An arginine set between two lysines, on an exposed strand, is the landmark of this site on a bacterial HypC/HybG/HupF family hydrogenase formation chaperone. Around it lie small hydrophobic patches, and the chain ends in a glutamate-rich helix and tail.

The target sequence is: MCLSIPSQVVELHAGQESVTVDTMGVKRKVSSHLMSEPLALGDYVLIHIGFVMNKIDKADALESLALYQEIVEKLEQEENVS

The starting binder, an antibody Fv, is: VH: QVQLQESGPGLVKPSETLSLTCTVSGFSISNAVIHWVRQAPGKGLEWLGVIFGDETRIYNTPFTSRLTISVDTSKNQFSLKLSSVTAADTAVYYCARERFFILQHWGQGTLVTVSS VL: EIVLTQSPDFQSVTPKEKVTITCRASQSVDSNLHWYQQKPDQSPKLLIKHASTLQSGIPSRFSGSGSGTDFTLTINSLEAEDAATYYCQQSFDMPLTFGQGTKLEIK

Predicted structure:
Amino acid sequence: MCLSIPSQVVELHAGQESVTVDTMGVKRKVSSHLMSEPLALGDYVLIHIGFVMNKIDKADALESLALYQEIVEKLEQEENVS
Amino acid sequence: QVQLQESGPGLVKPSETLSLTCTVSGFSISNAVIHWVRQAPGKGLEWLGVIFGDETRIYNTPFTSRLTISVDTSKNQFSLKLSSVTAADTAVYYCARERFFILQHWGQGTLVTVSS
Amino acid sequence: EIVLTQSPDFQSVTPKEKVTITCRASQSVDSNLHWYQQKPDQSPKLLIKHASTLQSGIPSRFSGSGSGTDFTLTINSLEAEDAATYYCQQSFDMPLTFGQGTKLEIK
Repeated sequence: MCLSIPSQVVELHAGQESVTVDTMGVKRKVSSHLMSEPLALGDYVLIHIGFVMNKIDKADALESLALYQEIVEKLEQEENVS
Repeated sequence: QVQLQESGPGLVKPSETLSLTCTVSGFSISNAVIHWVRQAPGKGLEWLGVIFGDETRIYNTPFTSRLTISVDTSKNQFSLKLSSVTAADTAVYYCARERFFILQHWGQGTLVTVSS
Repeated sequence: EIVLTQSPDFQSVTPKEKVTITCRASQSVDSNLHWYQQKPDQSPKLLIKHASTLQSGIPSRFSGSGSGTDFTLTINSLEAEDAATYYCQQSFDMPLTFGQGTKLEIK
């Protein structure tokens, strides 16, 4: 499983080489300085350690997000002993 | 049971290097995201930096020239080194594990005093 | 960086009363704001995540609200054990930042 989590671009920060992304309901500001192509609102991207790596297809992103959600829930169950 | 335990020297002389370890258990260290936070006596919390499972690091800007965060997966340990310390670096130092973008699990902290 | 300003700095409160603590961000953090409780000589303990979601194991008398720049932590019926310092913290943009803290004491 790729450690890069699919995210959706929800805000563009012109002049800052950054965007706000939504990752499973959590919004964060991330750098887009590594992108060779422009980003647009609604694009799905892979994020790694505070920056955008690349765009991905919407259907692939949604499939990956469903798998990530299941994995996160299982890990929380395994680590939550109380 | 998730546990984090900081340890360090207690007392460090000015201009020397502060070295701390965070020993962890109850989770996979290879993909863990560990933050370091400190708290000067009677003061608020200050974020120092983060290390990711691939050993990528992000440091808070004031510390970029003095701070090193590292991991030794064979020992289940994360480490912090802060060089050229002064009395302003006296604080309780915490390691904290991020889960899903939140600092969910904290160590108990270790006090480091910088004094001649 | 994003500055978080809490109000009040200190409050002396009577048990069973409602307590409200506010946190104002210098720019929008959307809902990426969390609340911690810290008792003397202890590490911070997560209370509320993402502005309003109660962390597992935290009593229901704690609640959070707000988004953007203005956030509130509420303790609906204060217990003696709630005497502590409370911090807000944002994870919207690096560096992560904390509010200066609000100390609650019991009358």

All structures and outcomes described here are computed predictions, and none has been measured. The prefixes H: and L: mark the binder's heavy and light chains, and unprefixed residues belong to the target. Numbering runs sequentially along each chain. Each candidate is made from, and compared with, the best design so far, called the current lead.

At the start, the light chain meets the basic stretch Lys27, Arg28 and Lys29. CDR-H2 sits against His48 and Ile49, while CDR-H3 lays two phenylalanines near Met24 and Val26 and pairs two arginines with Glu79.

With L:F92D, the binder is predicted to end up binding worse. In CDR-L3, L:Phe92 lies across Thr20, Lys27, Arg28 and Lys29, and its backbone hydrogen-bonds to that of Lys29. Aspartate might seem suited to such basic neighbours, but lysine and arginine also have long hydrocarbon stems, which a ring probably covers better. The variant cannot be placed reliably on the target, so its contacts are unknown.

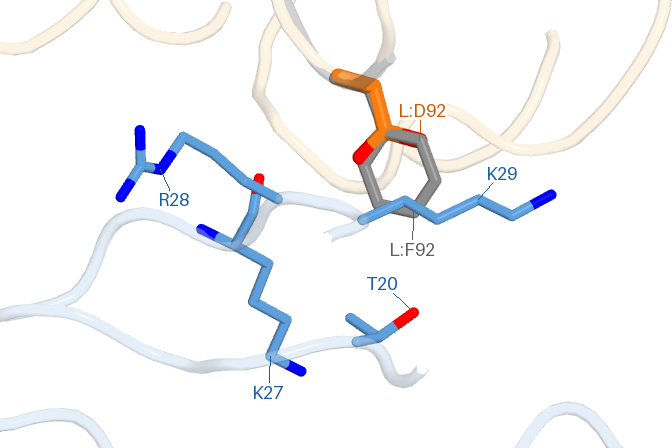
L:F92D is overlaid on the earlier pose, with the old side chain in gray, the new in orange, and target Thr20, Lys27, Arg28 and Lys29 in blue. Dashes in these pictures mark polar contacts in a single prediction; a bond that most other predictions lack is treated as absent in the text.

In terms of predicted binding, H:D54K makes the binder superior to the current lead, and it is carried forward. H:Asp54 in CDR-H2 hydrogen-bonds to His48, whereas the lysine finds no lasting partner. Nearby H:Phe52, however, now rests against His48. The gain may come from the loop settling differently, or from a better charge match with a target that is acidic overall.

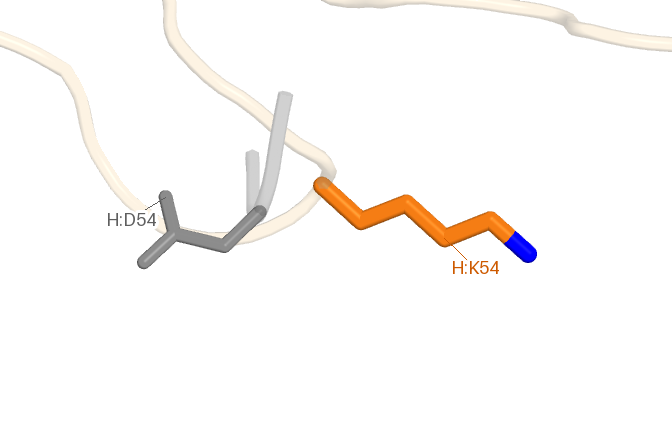
H:D54K is shown with the old binder laid onto the new pose and no target residue near enough to draw.

The candidate with H:Q104L is expected to match the current lead, which stays. H:Gln104 in CDR-H3 hydrogen-bonds to Glu79, which leucine only grazes. L:Ser56 also loses its hydrogen bond to Asn80, while H:Val2 gains contact with Glu79, so losses and gains may roughly cancel.

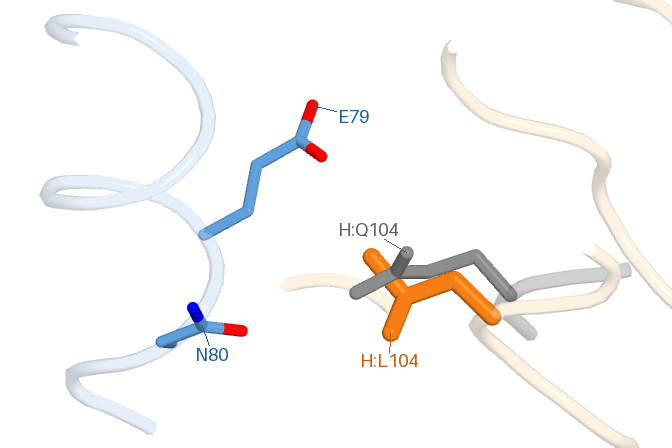
H:Q104L is shown beside Glu79 and Asn80.

The prediction for L:F92E is that it makes the binder bind far worse. Glutamate reaches further than aspartate, yet it too yields no dependable model of the complex. Opposite charge seems a poor substitute for the ring's fit over Thr20 and the basic stretch.

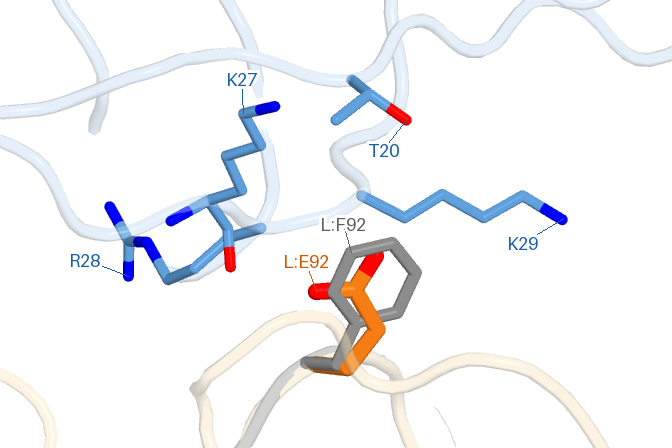
L:F92E is overlaid on the earlier pose near Thr20, Lys27, Arg28 and Lys29.

As for H:F52I, modelled binding ends up worse. H:Phe52 in CDR-H2 touches Cys2, His48 and Ile49. Isoleucine keeps Ile49 and picks up Leu3, but gives up Cys2 and His48. Elsewhere, L:Met94 gains Ile49 and H:Gln104 loses its bond to Glu79. A flat ring probably suits the histidine better than a branched side chain does.

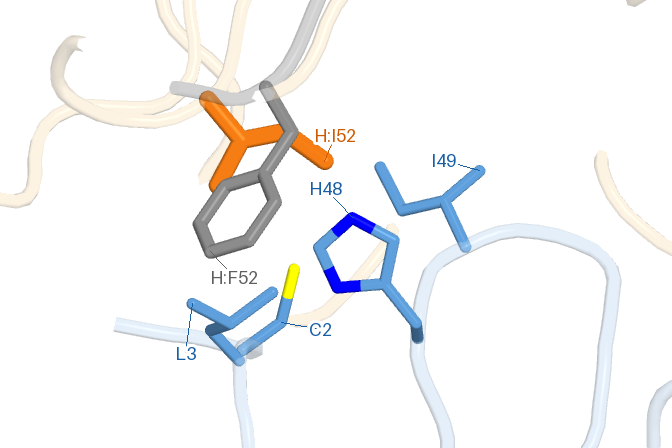
H:F52I is shown with Cys2, Leu3, His48 and Ile49.

In computed binding, L:F92W makes the binder far inferior to the current lead. Tryptophan is aromatic, like the phenylalanine covering Thr20 and the basic stretch, but the variant has no trustworthy placement. Its larger ring may not fit while the backbone stays bonded to Lys29, which suggests that shape matters as well as chemical class.

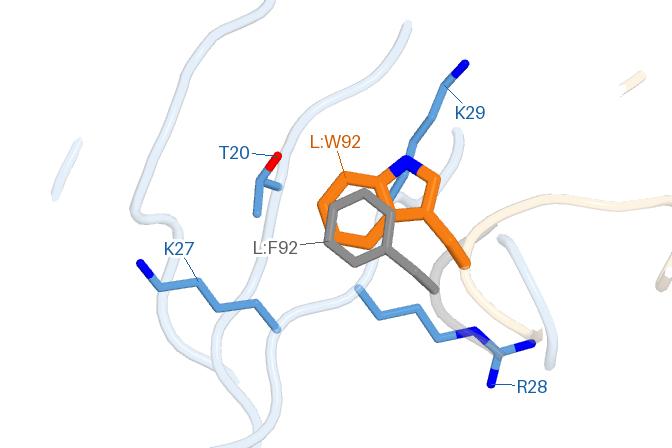
L:F92W is shown with Thr20, Lys27, Arg28 and Lys29.

The binder with H:N31T is predicted to match the current lead, and the mutation is not kept. H:Asn31 in CDR-H1 only brushes Met1 and Cys2, and threonine brushes Met1 alone. Such a marginal contact probably leaves little to gain or lose from exchanging small polar residues.

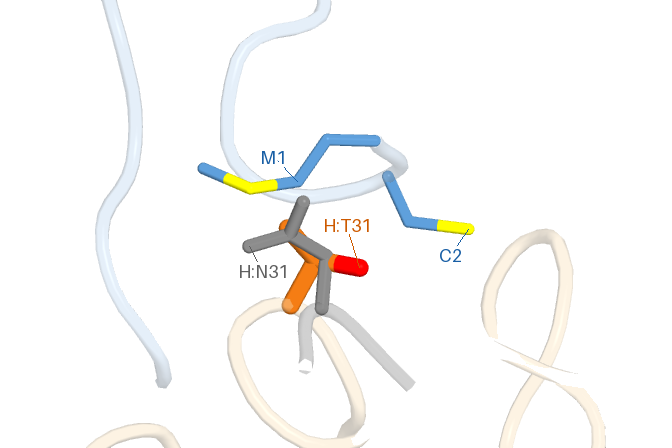
H:N31T is shown next to Met1 and Cys2.

By prediction, H:F100L makes the binder bind no differently, so the phenylalanine stays. In the current lead, this CDR-H3 residue leans on Val72 in the target's helix, and leucine does the same. For that limited hydrophobic contact, either side chain appears sufficient.

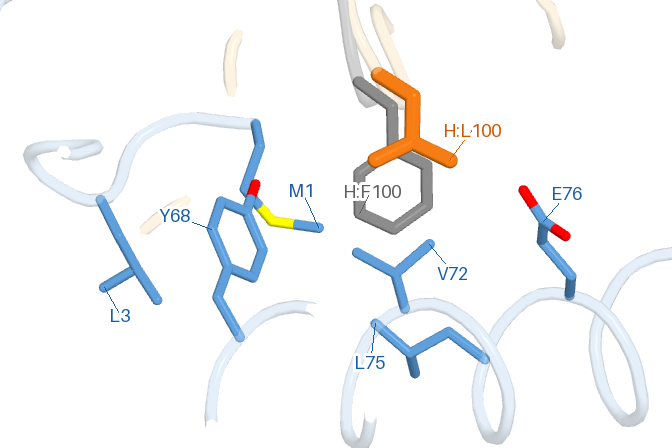
H:F100L is shown among Met1, Leu3, Tyr68, Val72, Leu75 and Glu76.

With H:R99I, the binder is predicted to end up binding far better, and this candidate becomes the current lead. H:Arg99 in CDR-H3 lies against Leu75 and forms a salt bridge with Glu79, and isoleucine keeps only the Leu75 contact. The hydrogen bonds from H:Gln104 to Glu79 and L:Ser56 to Asn80 also disappear.

In exchange, the target's tail settles along the start of the heavy chain: H:Gln1 meets Val81, and H:Val2 touches Glu78 and pairs backbone to backbone with Glu79. Isoleucine plausibly suits Leu75 while freeing the tail to lie more favorably. A salt bridge, then, is not always worth preserving.

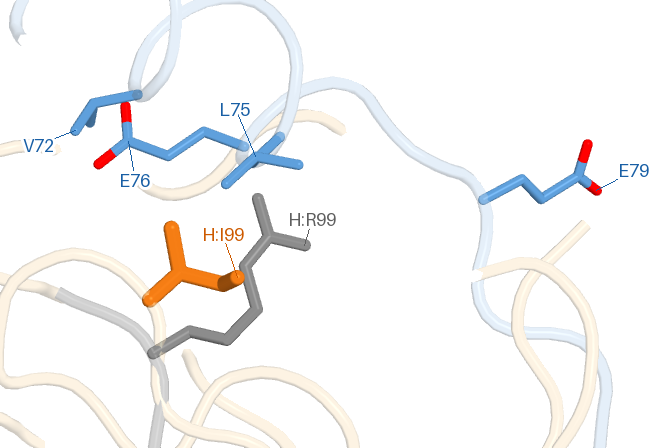
H:R99I is shown with Val72, Leu75, Glu76 and Glu79.

In terms of expected binding, H:F100V leaves the binder inferior to the current lead. H:Phe100 now spans Thr23, Met24, Val26, Tyr68 and Val72, linking the strand region to the helix. Valine retains only Met24 and Val72 and seems too short for the job, even though H:Phe101 gains Ile47.

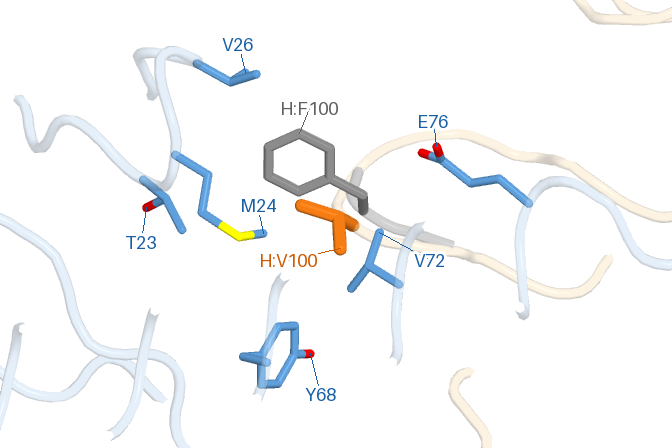
H:F100V is shown among Thr23, Met24, Val26, Tyr68, Val72 and Glu76.

The candidate with L:M94S is predicted to underperform the current lead. L:Met94 in CDR-L3 skims Arg28 and Ile49, and serine makes no persistent contact. H:Phe100 loses Tyr68, while H:Val2 gains a backbone hydrogen bond to Asn80. These small shifts do not clearly explain the decline.

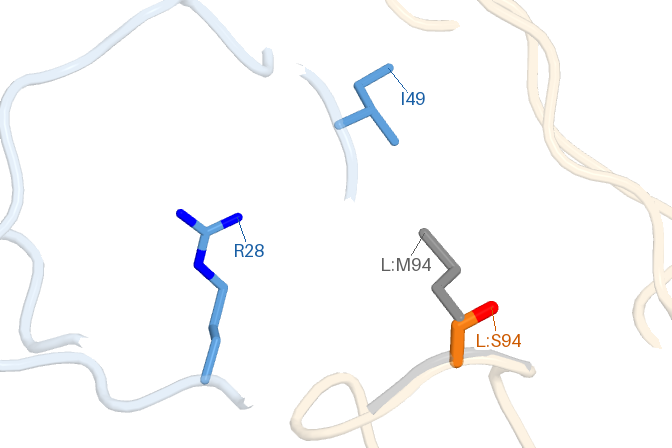
L:M94S is shown near Arg28 and Ile49.

The computed verdict on L:K49A is that it makes the binder bind far worse. L:Lys49 is a framework residue, yet it forms a salt bridge with Glu76 on the helix. Alanine has neither the reach nor the charge, and a new contact between H:Phe101 and Ile5 does not compensate. This ion pair probably helps hold the helix against the binder.

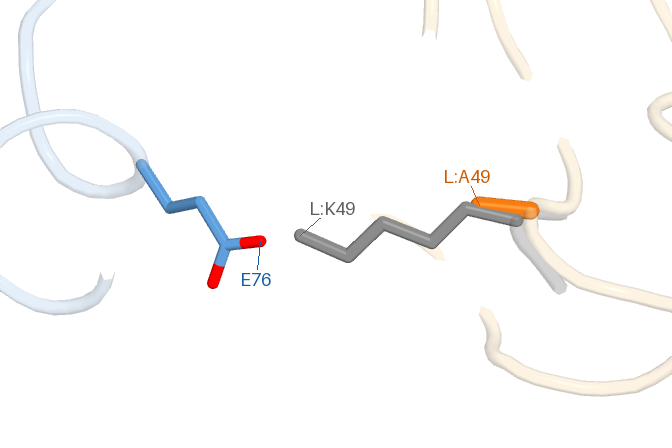
L:K49A is shown opposite Glu76.

As for L:D93L, predicted binding ends up worse. Both aspartate and leucine at this CDR-L3 position rest against Lys29. H:Phe100 again loses Tyr68, and H:Val2 gains the backbone bond to Asn80. Although no salt bridge is modelled here, a negative charge beside the lysine may still help.

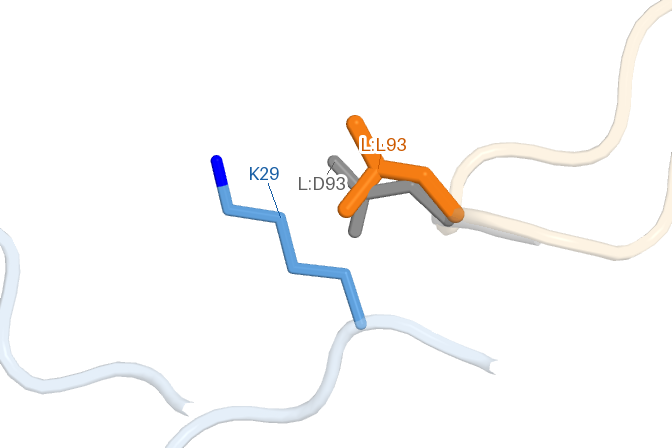
L:D93L is shown beside Lys29.

In modelled binding, H:F101I puts the binder on par with the current lead, and it is not adopted. H:Phe101 in CDR-H3 touches Thr23, Val26 and Arg28, and isoleucine keeps the latter two. H:Gln3 gains Val81 as H:Phe100 loses Tyr68. Hydrophobic bulk seems enough here, and losing the Tyr68 contact is evidently not always costly.

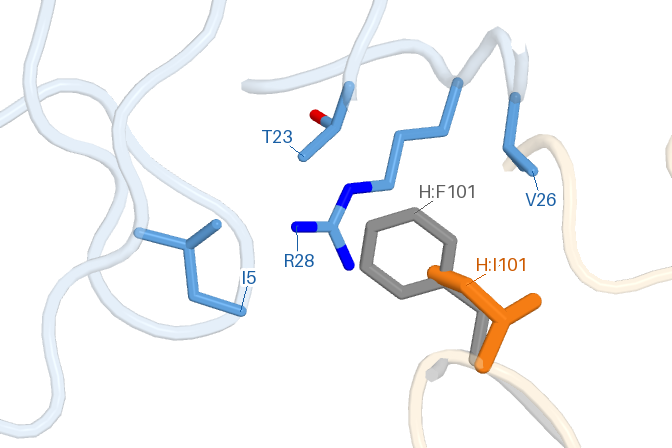
H:F101I is shown with Ile5, Thr23, Val26 and Arg28.

The binder with L:F92V is expected to underperform the current lead by a wide margin. Valine is hydrophobic but probably cannot stretch across Thr20, Lys27, Arg28 and Lys29, and the variant's position on the target is uncertain. Acidic, larger and smaller replacements have all fallen short, pointing to a specific fit for phenylalanine.

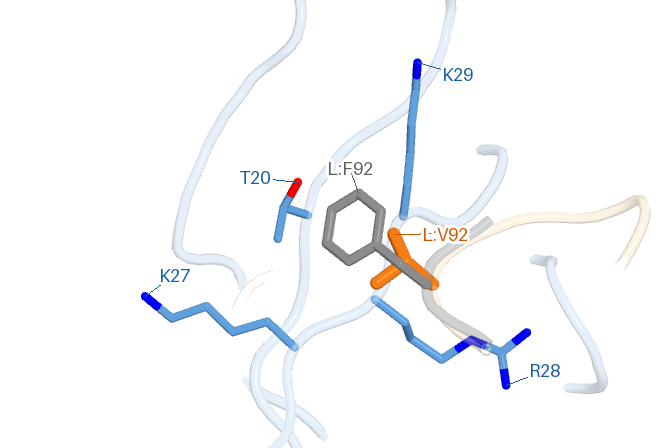
L:F92V is overlaid on the earlier pose beside Thr20, Lys27, Arg28 and Lys29.

Tried on the current lead, H:F100L is predicted to make the binder bind worse. Like valine, leucine holds Met24 and Val72 but drops Thr23, Val26 and Tyr68, and a new contact between H:Asn31 and Met1 does not make up for it. The same mutation is neutral before H:R99I, when the ring engages only Val72. The ring's wider role now seems to make it harder to replace.

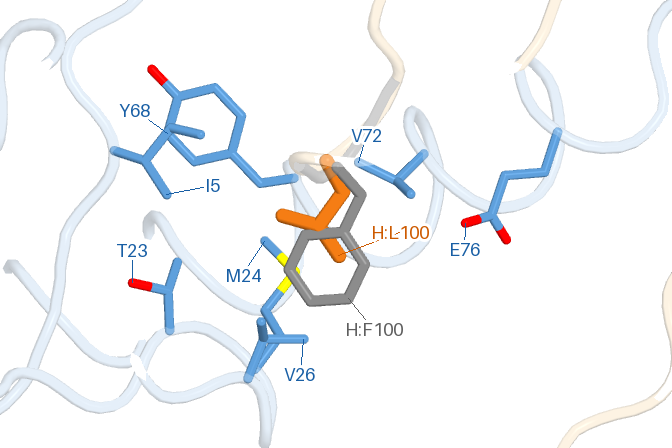
H:F100L is shown among Ile5, Thr23, Met24, Val26, Tyr68, Val72 and Glu76.

With H:Q104L tried on the current lead, the binder is predicted to end up binding better, and the mutation is carried forward. Here H:Gln104 lies against Glu76 and hydrogen-bonds to its backbone. Leucine keeps the packing without the bond. Meanwhile H:Glu98 forms a salt bridge with Arg28, H:Gln3 meets Val81, and H:Trp106 gains a backbone hydrogen bond to Ser82. The benefit appears indirect, and may emerge now because the glutamine no longer has a bond to Glu79 to lose.

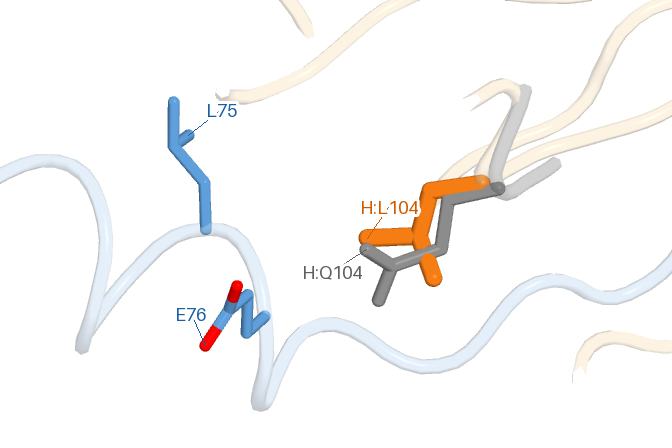
H:Q104L is shown next to Leu75 and Glu76.

In terms of predicted binding, L:D30S leaves the binder on par with the current lead, which is retained. L:Asp30 in CDR-L1 touches Lys27 and forms a salt bridge with it. Serine keeps the contact without the charge, and H:Trp106 loses its bond to Ser82. This ion pair seems to add little, perhaps because water competes for both partners.

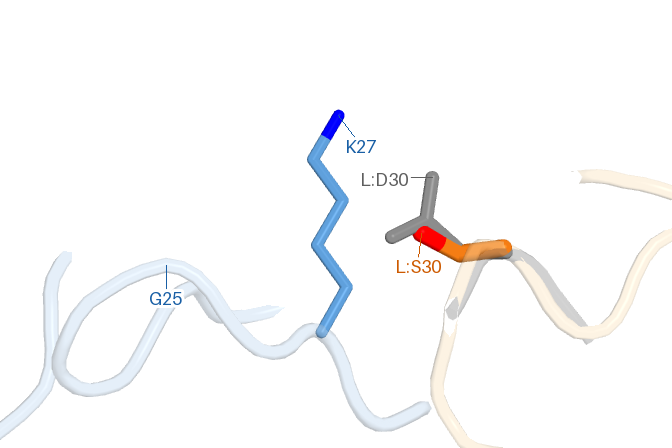
L:D30S is shown with Gly25 and Lys27.

The best design overall carries H:D54K/R99I/Q104L with an unchanged light chain. It is predicted to bind far better than the start, and its interface is modelled with confidence.

Its sequence is: VH: QVQLQESGPGLVKPSETLSLTCTVSGFSISNAVIHWVRQAPGKGLEWLGVIFGKETRIYNTPFTSRLTISVDTSKNQFSLKLSSVTAADTAVYYCAREIFFILLHWGQGTLVTVSS VL: EIVLTQSPDFQSVTPKEKVTITCRASQSVDSNLHWYQQKPDQSPKLLIKHASTLQSGIPSRFSGSGSGTDFTLTINSLEAEDAATYYCQQSFDMPLTFGQGTKLEIK

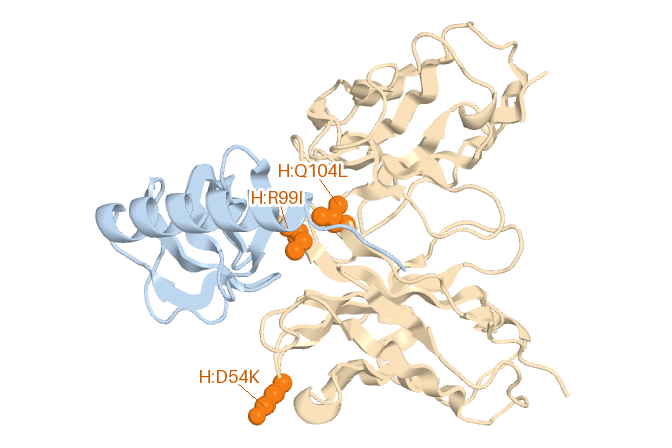
The whole final complex shows the target in pale blue and the binder in pale orange, with the H:D54K/R99I/Q104L side chains as orange spheres.

Along the basic strand, the predictions favor phenylalanine at L:92, covering the side-chain stems while its backbone pairs with Lys29. Beside it they prefer aspartate to leucine at L:93 and methionine to serine at L:94. They also favor aromatic rings at H:52, against His48 and Ile49, and at H:100, between the strand region and Val72, whereas H:101 accepts isoleucine too. At H:54, lysine is preferred to aspartate despite having no steady partner.

Along the acidic helix, they favor lysine at L:49 to pair with Glu76, and aliphatic side chains at H:99 and, once that is in place, H:104, with the target's tail lying against the heavy-chain framework. L:30 and H:31 tolerate the small polar replacements tried. The changes to avoid are replacing L:Phe92, removing L:Lys49, and trimming the rings at H:52 or H:100 where they span several target residues.